Biochemist: The site on MolC, a molybdate import ATP-binding protein, mixes exposed hydrophobic side chains with charges and backbone groups. How does a small helical binder cover the greasy parts without leaving polar groups stranded?

The target sequence: MNKALSVENLGFYYQAENFLFQQLNFDLNKGDILAVLGQNGCGKSTLLDLLLGIHRPIQGKIEVYQSIGFVPQFFSSPFAYSVLDIVLMGRSTHINTFAKPKSHDYQVAMQALDYLNLTHLAKREFTSLSGGQRQLILIARAIASECKLILLDEPTSALDLANQDIVLSLLIDLAQSQNMTVVFTTHQPNQVVAIANKTLLLNKQNFKFGETRNILTSENLTALFHLPMFEQQAQYKESFFTHFVPLYKTLLK

The starting binder: DLEKIFEEFLKKLKRLEKFYSKKLKKMIEKGFKKALKNPVERKSFHEQFQILFFHFLDKLEKEEESQ

Structural biologist: Its third helix provides most of the contact, with the first and second reaching target loops. All structures and outcomes here are computed predictions, and none comes from an assay.

Biochemist: Begin with tryptophan in place of the binder's Phe49.

Structural biologist: Predicted affinity decreases. Phe49 rests against the target's Thr97 and Phe98, whereas the variant has no reliable docked position. The larger ring may not fit.

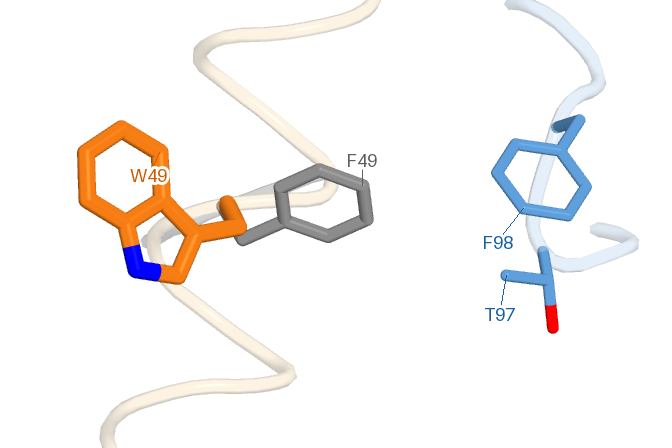
Tryptophan in place of Phe49 near Thr97 and Phe98, with the old side chain gray, the new one orange and target residues blue. Each close-up shows one of several predicted models, with close polar atoms joined by dashes; some don't hold up in repeat predictions, and the text doesn't count them.

Biochemist: And histidine in place of Glu61, on the third helix?

Structural biologist: That is predicted to be deleterious. Glu61 forms a salt bridge with the target's Lys100, which a mostly uncharged histidine probably cannot replace. The binder's placement becomes uncertain.

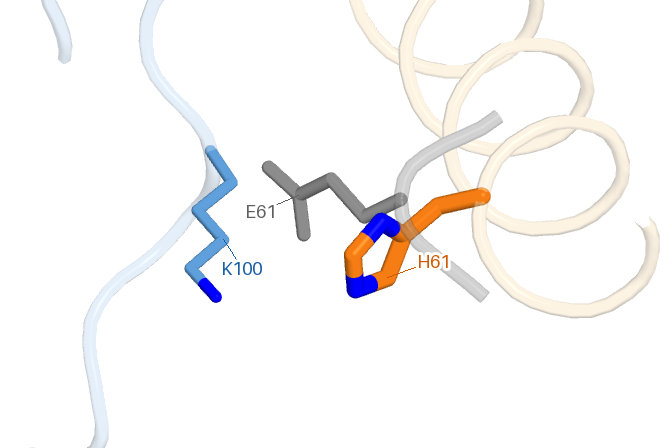
Histidine in place of Glu61, with target Lys100.

Biochemist: What about leucine in place of Glu8 with aspartate in place of Phe54?

Structural biologist: Together they decrease predicted affinity. Glu8, on the first helix, touches the target's Phe98, while Phe54, on the third, lies against its Lys100 and Pro101. No dependable complex emerges. Losing the ring's nonpolar surface may hurt, but neither substitution is isolated.

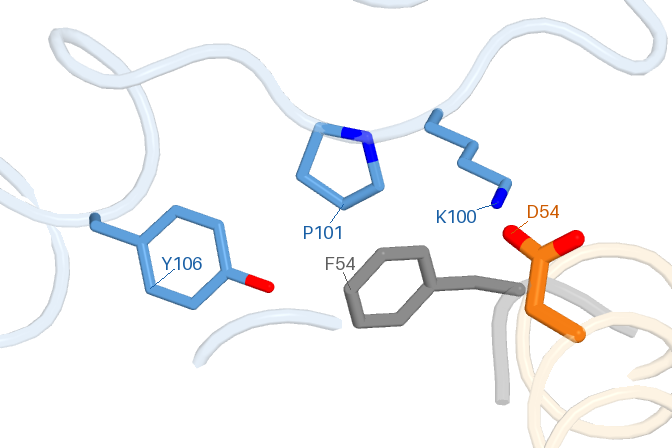
Aspartate in place of Phe54, with target Lys100, Pro101 and Tyr106.

Biochemist: Leucine in place of Val40, early in the third helix?

Structural biologist: It is predicted to be neutral. Both side chains meet the target's Ile54, so the extra carbon apparently adds little. The starting design remains the running best.

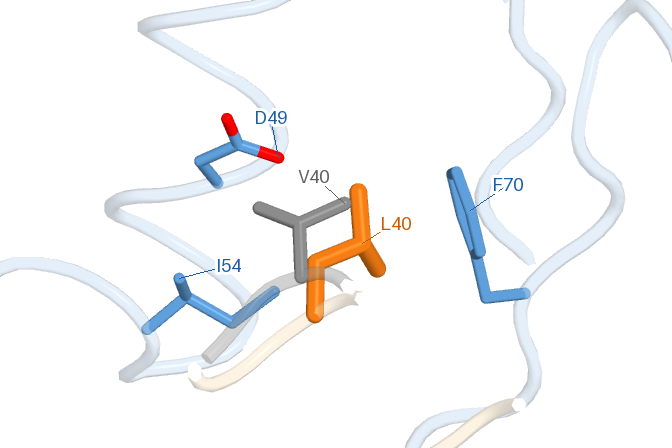
Leucine in place of Val40, with target Asp49, Ile54 and Phe70.

Biochemist: How does leucine in place of Phe9 fare alongside glycine in place of Pro39?

Structural biologist: The pair is predicted to be deleterious. Phe9, on the first helix, contacts the target's Phe98, and Pro39, on the third, its Ile54. The variant's docking is unresolved. Lost aromatic contact or a looser backbone could be responsible.

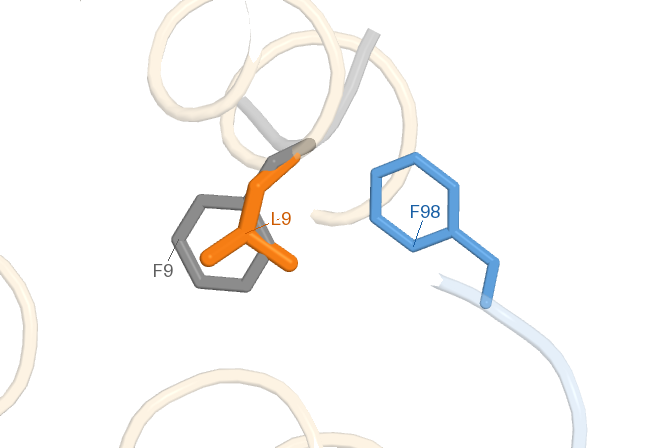
Leucine in place of Phe9, with target Phe98.

Biochemist: Take glutamate in place of Gln48, on the third helix.

Structural biologist: Predicted affinity decreases. Gln48 nestles among the target's Phe75, Ser77, Tyr81 and Met89, and hydrogen-bonds to the Ser76 backbone. Glutamate keeps the shape but loses the hydrogen-bond donor and brings charge into a sheltered spot, which may be why no convincing arrangement appears.

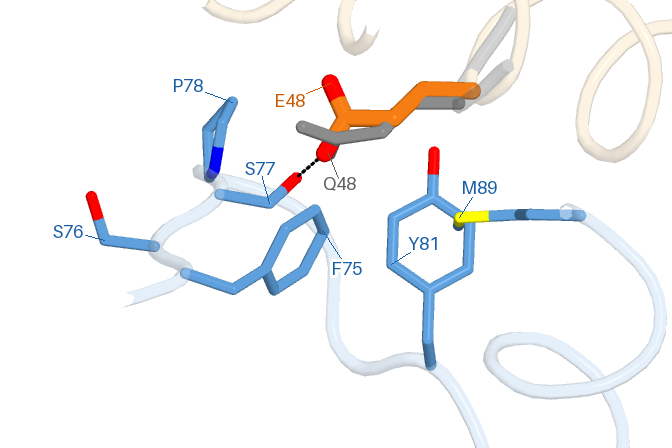
Glutamate in place of Gln48, with target Phe75, Ser76, Ser77, Tyr81 and Met89.

Biochemist: Back at the binder's Phe49, what does valine do?

Structural biologist: Predicted affinity is essentially unchanged. Valine gives up the contacts with the target's Thr97 and Phe98 and only grazes Tyr81, so the ring seems dispensable. The starting design stays.

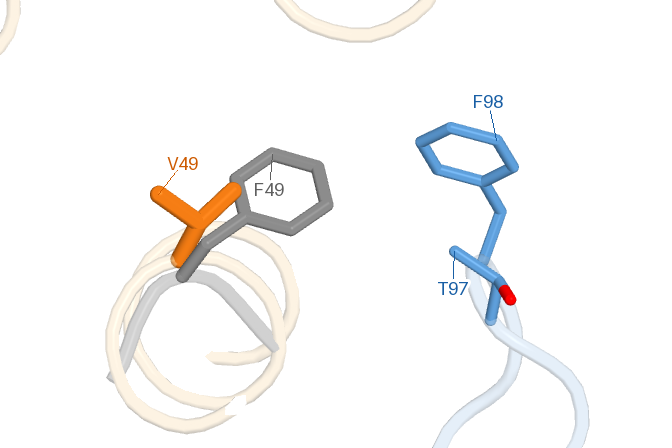
Valine in place of Phe49, with target Thr97 and Phe98.

Biochemist: And methionine in place of Phe49?

Structural biologist: Predicted affinity increases, making this the running best. Methionine also just brushes the target's Tyr81, so its own contacts don't explain the gain. However, the binder's Leu24 now meets the target's Phe79. Perhaps a flexible chain lets the helices settle in a way that bulky rings and short valine don't.

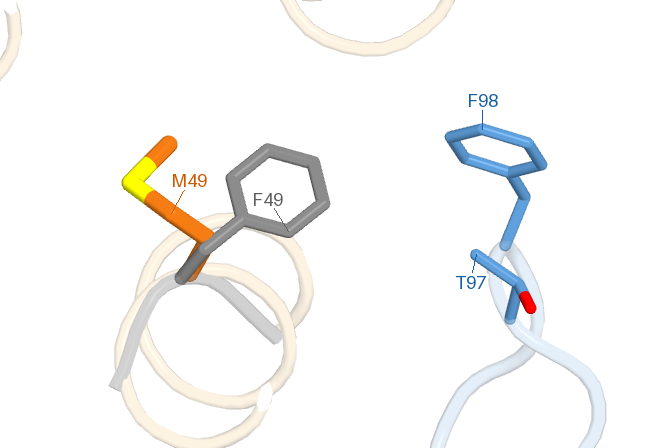
Methionine in place of Phe49, with target Thr97 and Phe98.

Biochemist: With Met49 kept, what about arginine in place of its neighbor Gln50?

Structural biologist: This step is predicted to be deleterious. Gln50 fits against the target's Ser92 and Thr97 and hydrogen-bonds to the Ile95 backbone. Arginine may be too long for that niche, and the binding geometry becomes doubtful.

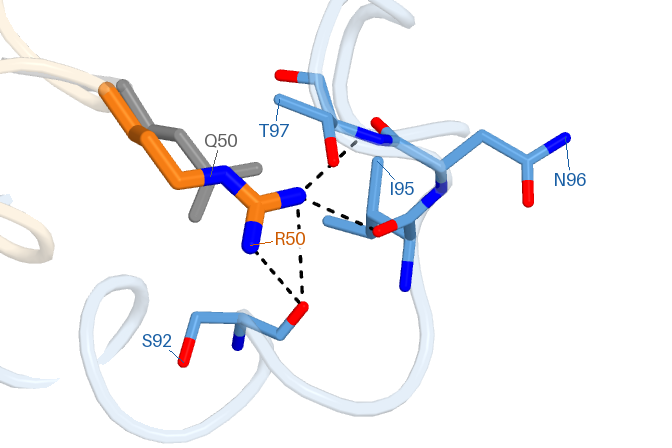
Arginine in place of Gln50, with target Ser92, Ile95, Asn96 and Thr97.

Biochemist: Arginine in place of Glu47 plus glycine in place of Glu61, both on the third helix?

Structural biologist: Predicted affinity decreases sharply. Glu47 leans on the target's Met89 and Glu61 pairs with its Lys100; the variant cannot be placed reliably. Glycine removes the salt bridge, and arginine might be repelled by the target's Arg141, but their shares cannot be separated.

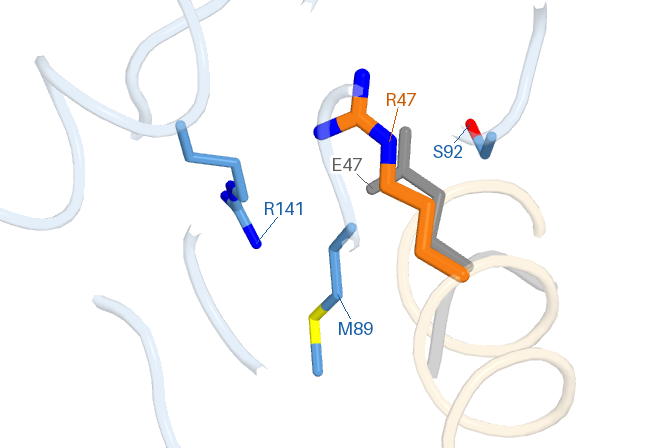
Arginine in place of Glu47, with target Met89, Ser92 and Arg141.

Biochemist: On the first helix, leucine in place of Lys12?

Structural biologist: The predicted effect is neutral. Lysine lies against the target's Phe98, while leucine makes no lasting contact, suggesting that this interaction contributes little.

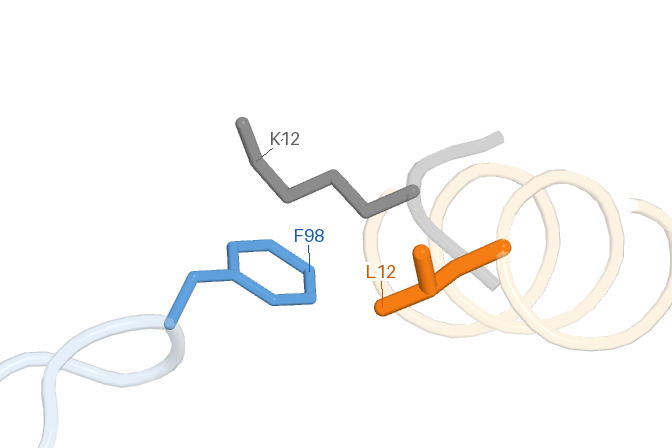
Leucine in place of Lys12, with target Phe98.

Biochemist: On the second helix, glutamine in place of Met27?

Structural biologist: Predicted affinity holds about level. Glutamine, similar in length, keeps the contact with the target's Pro78, so a polar tip seems tolerated.

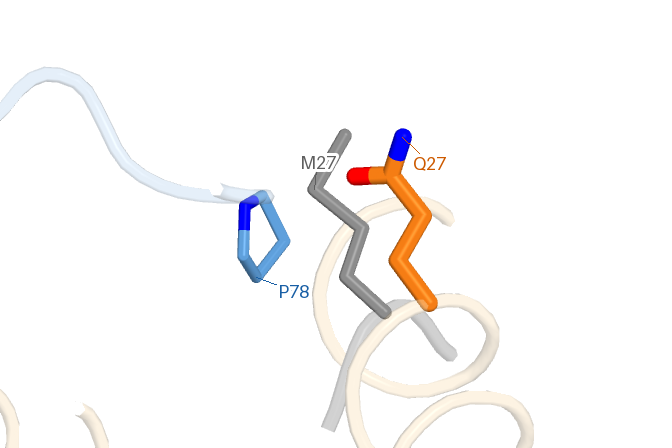
Glutamine in place of Met27, with target Pro78.

Biochemist: On the third, methionine in place of Leu57?

Structural biologist: That is predicted to be neutral. Leucine only skims the target's Phe98 and Lys100, and methionine has no consistent partner, so little seems at stake. The running best still differs from the start only by Met49.

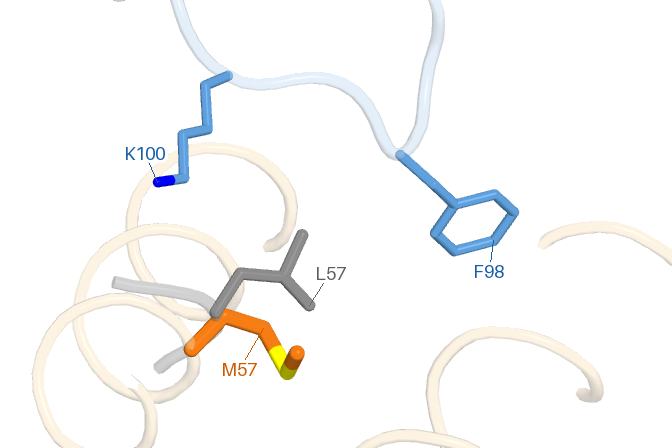
Methionine in place of Leu57, with target Phe98 and Lys100.

Biochemist: What happens with lysine in place of Phe9?

Structural biologist: Predicted affinity decreases. Phe9 now lies against the target's Thr97 and Phe98. A flexible, charged chain is probably a poor substitute for that flat nonpolar face, and no trustworthy docking results.

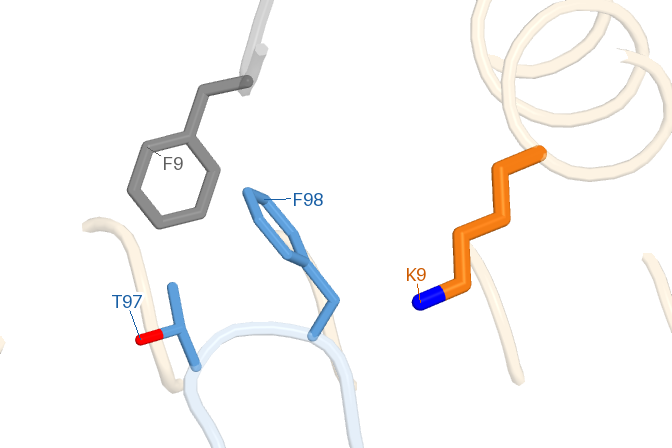
Lysine in place of Phe9, laid onto the earlier design's pose, with target Thr97 and Phe98.

Biochemist: And glutamate in place of Gly31, on the second helix?

Structural biologist: Predicted affinity increases greatly, and this becomes the running best. Glycine has no regular target contact, whereas glutamate reaches the target's Pro78 and Phe79. The binder's Met27 and Ile28 also gain contact with Phe79, although Pro39 leaves target Ile54 and Gln48 loses its bond to the target's Ser76 backbone. No salt bridge appears, so the likely causes are added packing and a steadier helix, since glycine favors helices poorly.

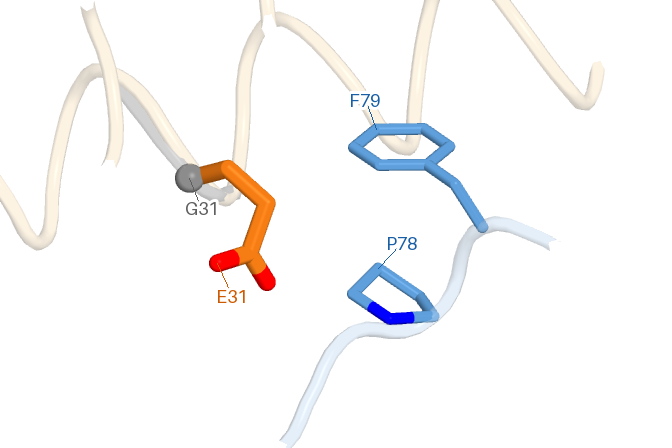
Glutamate in place of Gly31, with target Pro78 and Phe79.

Biochemist: Keeping Glu31, what of lysine in place of Val40 with tyrosine in place of His46?

Structural biologist: The pair is predicted to be beneficial, and both enter the running best. Lysine retains valine's contact with the target's Ile54 and adds a salt bridge to its Asp49. Tyrosine, also on the third helix, keeps histidine's hydrogen bond to target Thr97 and now presses against it too. The binder's Gln48 bonds to target Tyr81 through its side chain instead of its backbone, and Gln50 gains a bond to the target's Ser92 backbone. Either substitution could account for the gain.

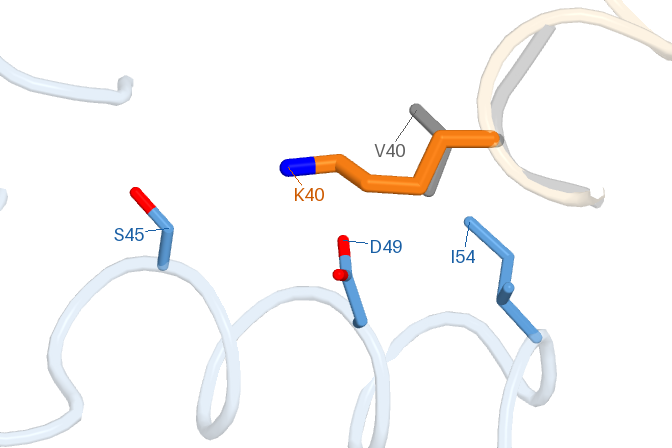
Lysine in place of Val40, with target Ser45, Asp49 and Ile54.

Biochemist: In that background, how does leucine in place of Phe9 do alone?

Structural biologist: It is predicted to be deleterious, so Phe9 stays. Leucine still touches the target's Phe98, but the binder's Gln50 loses its Ser92 backbone bond and its packing with target Thr97. Gln48 reverts to its earlier bond with target Tyr81, and Met49 meets target Phe79. Given the lysine result too, the ring may help seat the neighboring helix.

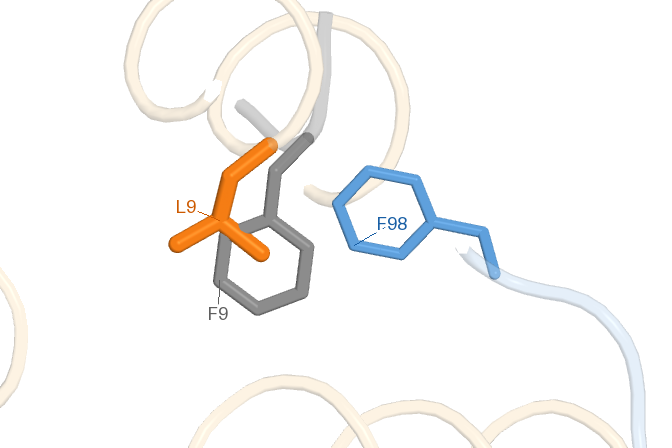
Leucine in place of Phe9, with target Phe98.

Biochemist: Which design is best overall?

Structural biologist: The one carrying Glu31, Lys40, Tyr46 and Met49. Its predicted affinity is far higher than the starting design's, and its interface is modelled with confidence.

Its sequence: DLEKIFEEFLKKLKRLEKFYSKKLKKMIEKEFKKALKNPKERKSFYEQMQILFFHFLDKLEKEEESQ

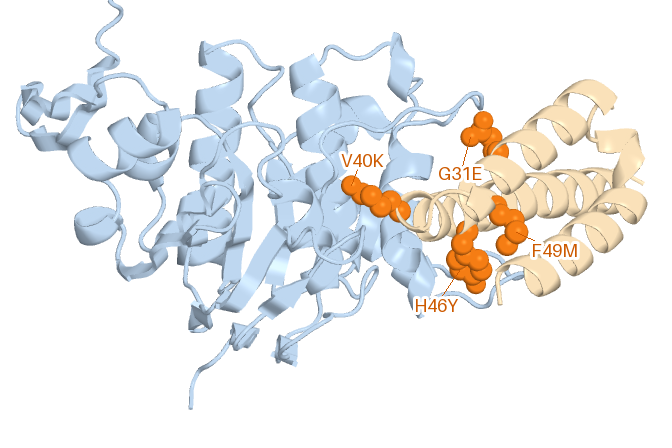
The whole final complex, with the target pale blue, the binder pale orange and side chains that differ from the start as orange spheres.

Biochemist: So what does this target want from a binder?

Structural biologist: The predictions favor covering its exposed rings: binder Phe9 against Phe98, and Leu24, Met27, Ile28 and Glu31 over the Pro78–Phe79 patch. On the third helix, they favor neutral amides at positions 48 and 50, flexible methionine at 49, and an acid at 61 facing the target's Lys100. Lys40 and Tyr46 are supported as a pair.

The binder's nonpolar Ile51, Leu52 and Phe53, His55 beside target Asp85, and Asp58 beside target Lys100 also line the interface, though no step varies them. Phe54 and Glu47 look worth keeping, on evidence from paired substitutions only. Positions 12, 27 and 57 tolerate the alternatives tried. The predictions argue against glycine at 31, tryptophan at 49, glutamate at 48, arginine at 50, and losing either the ring at 9 or the acid at 61.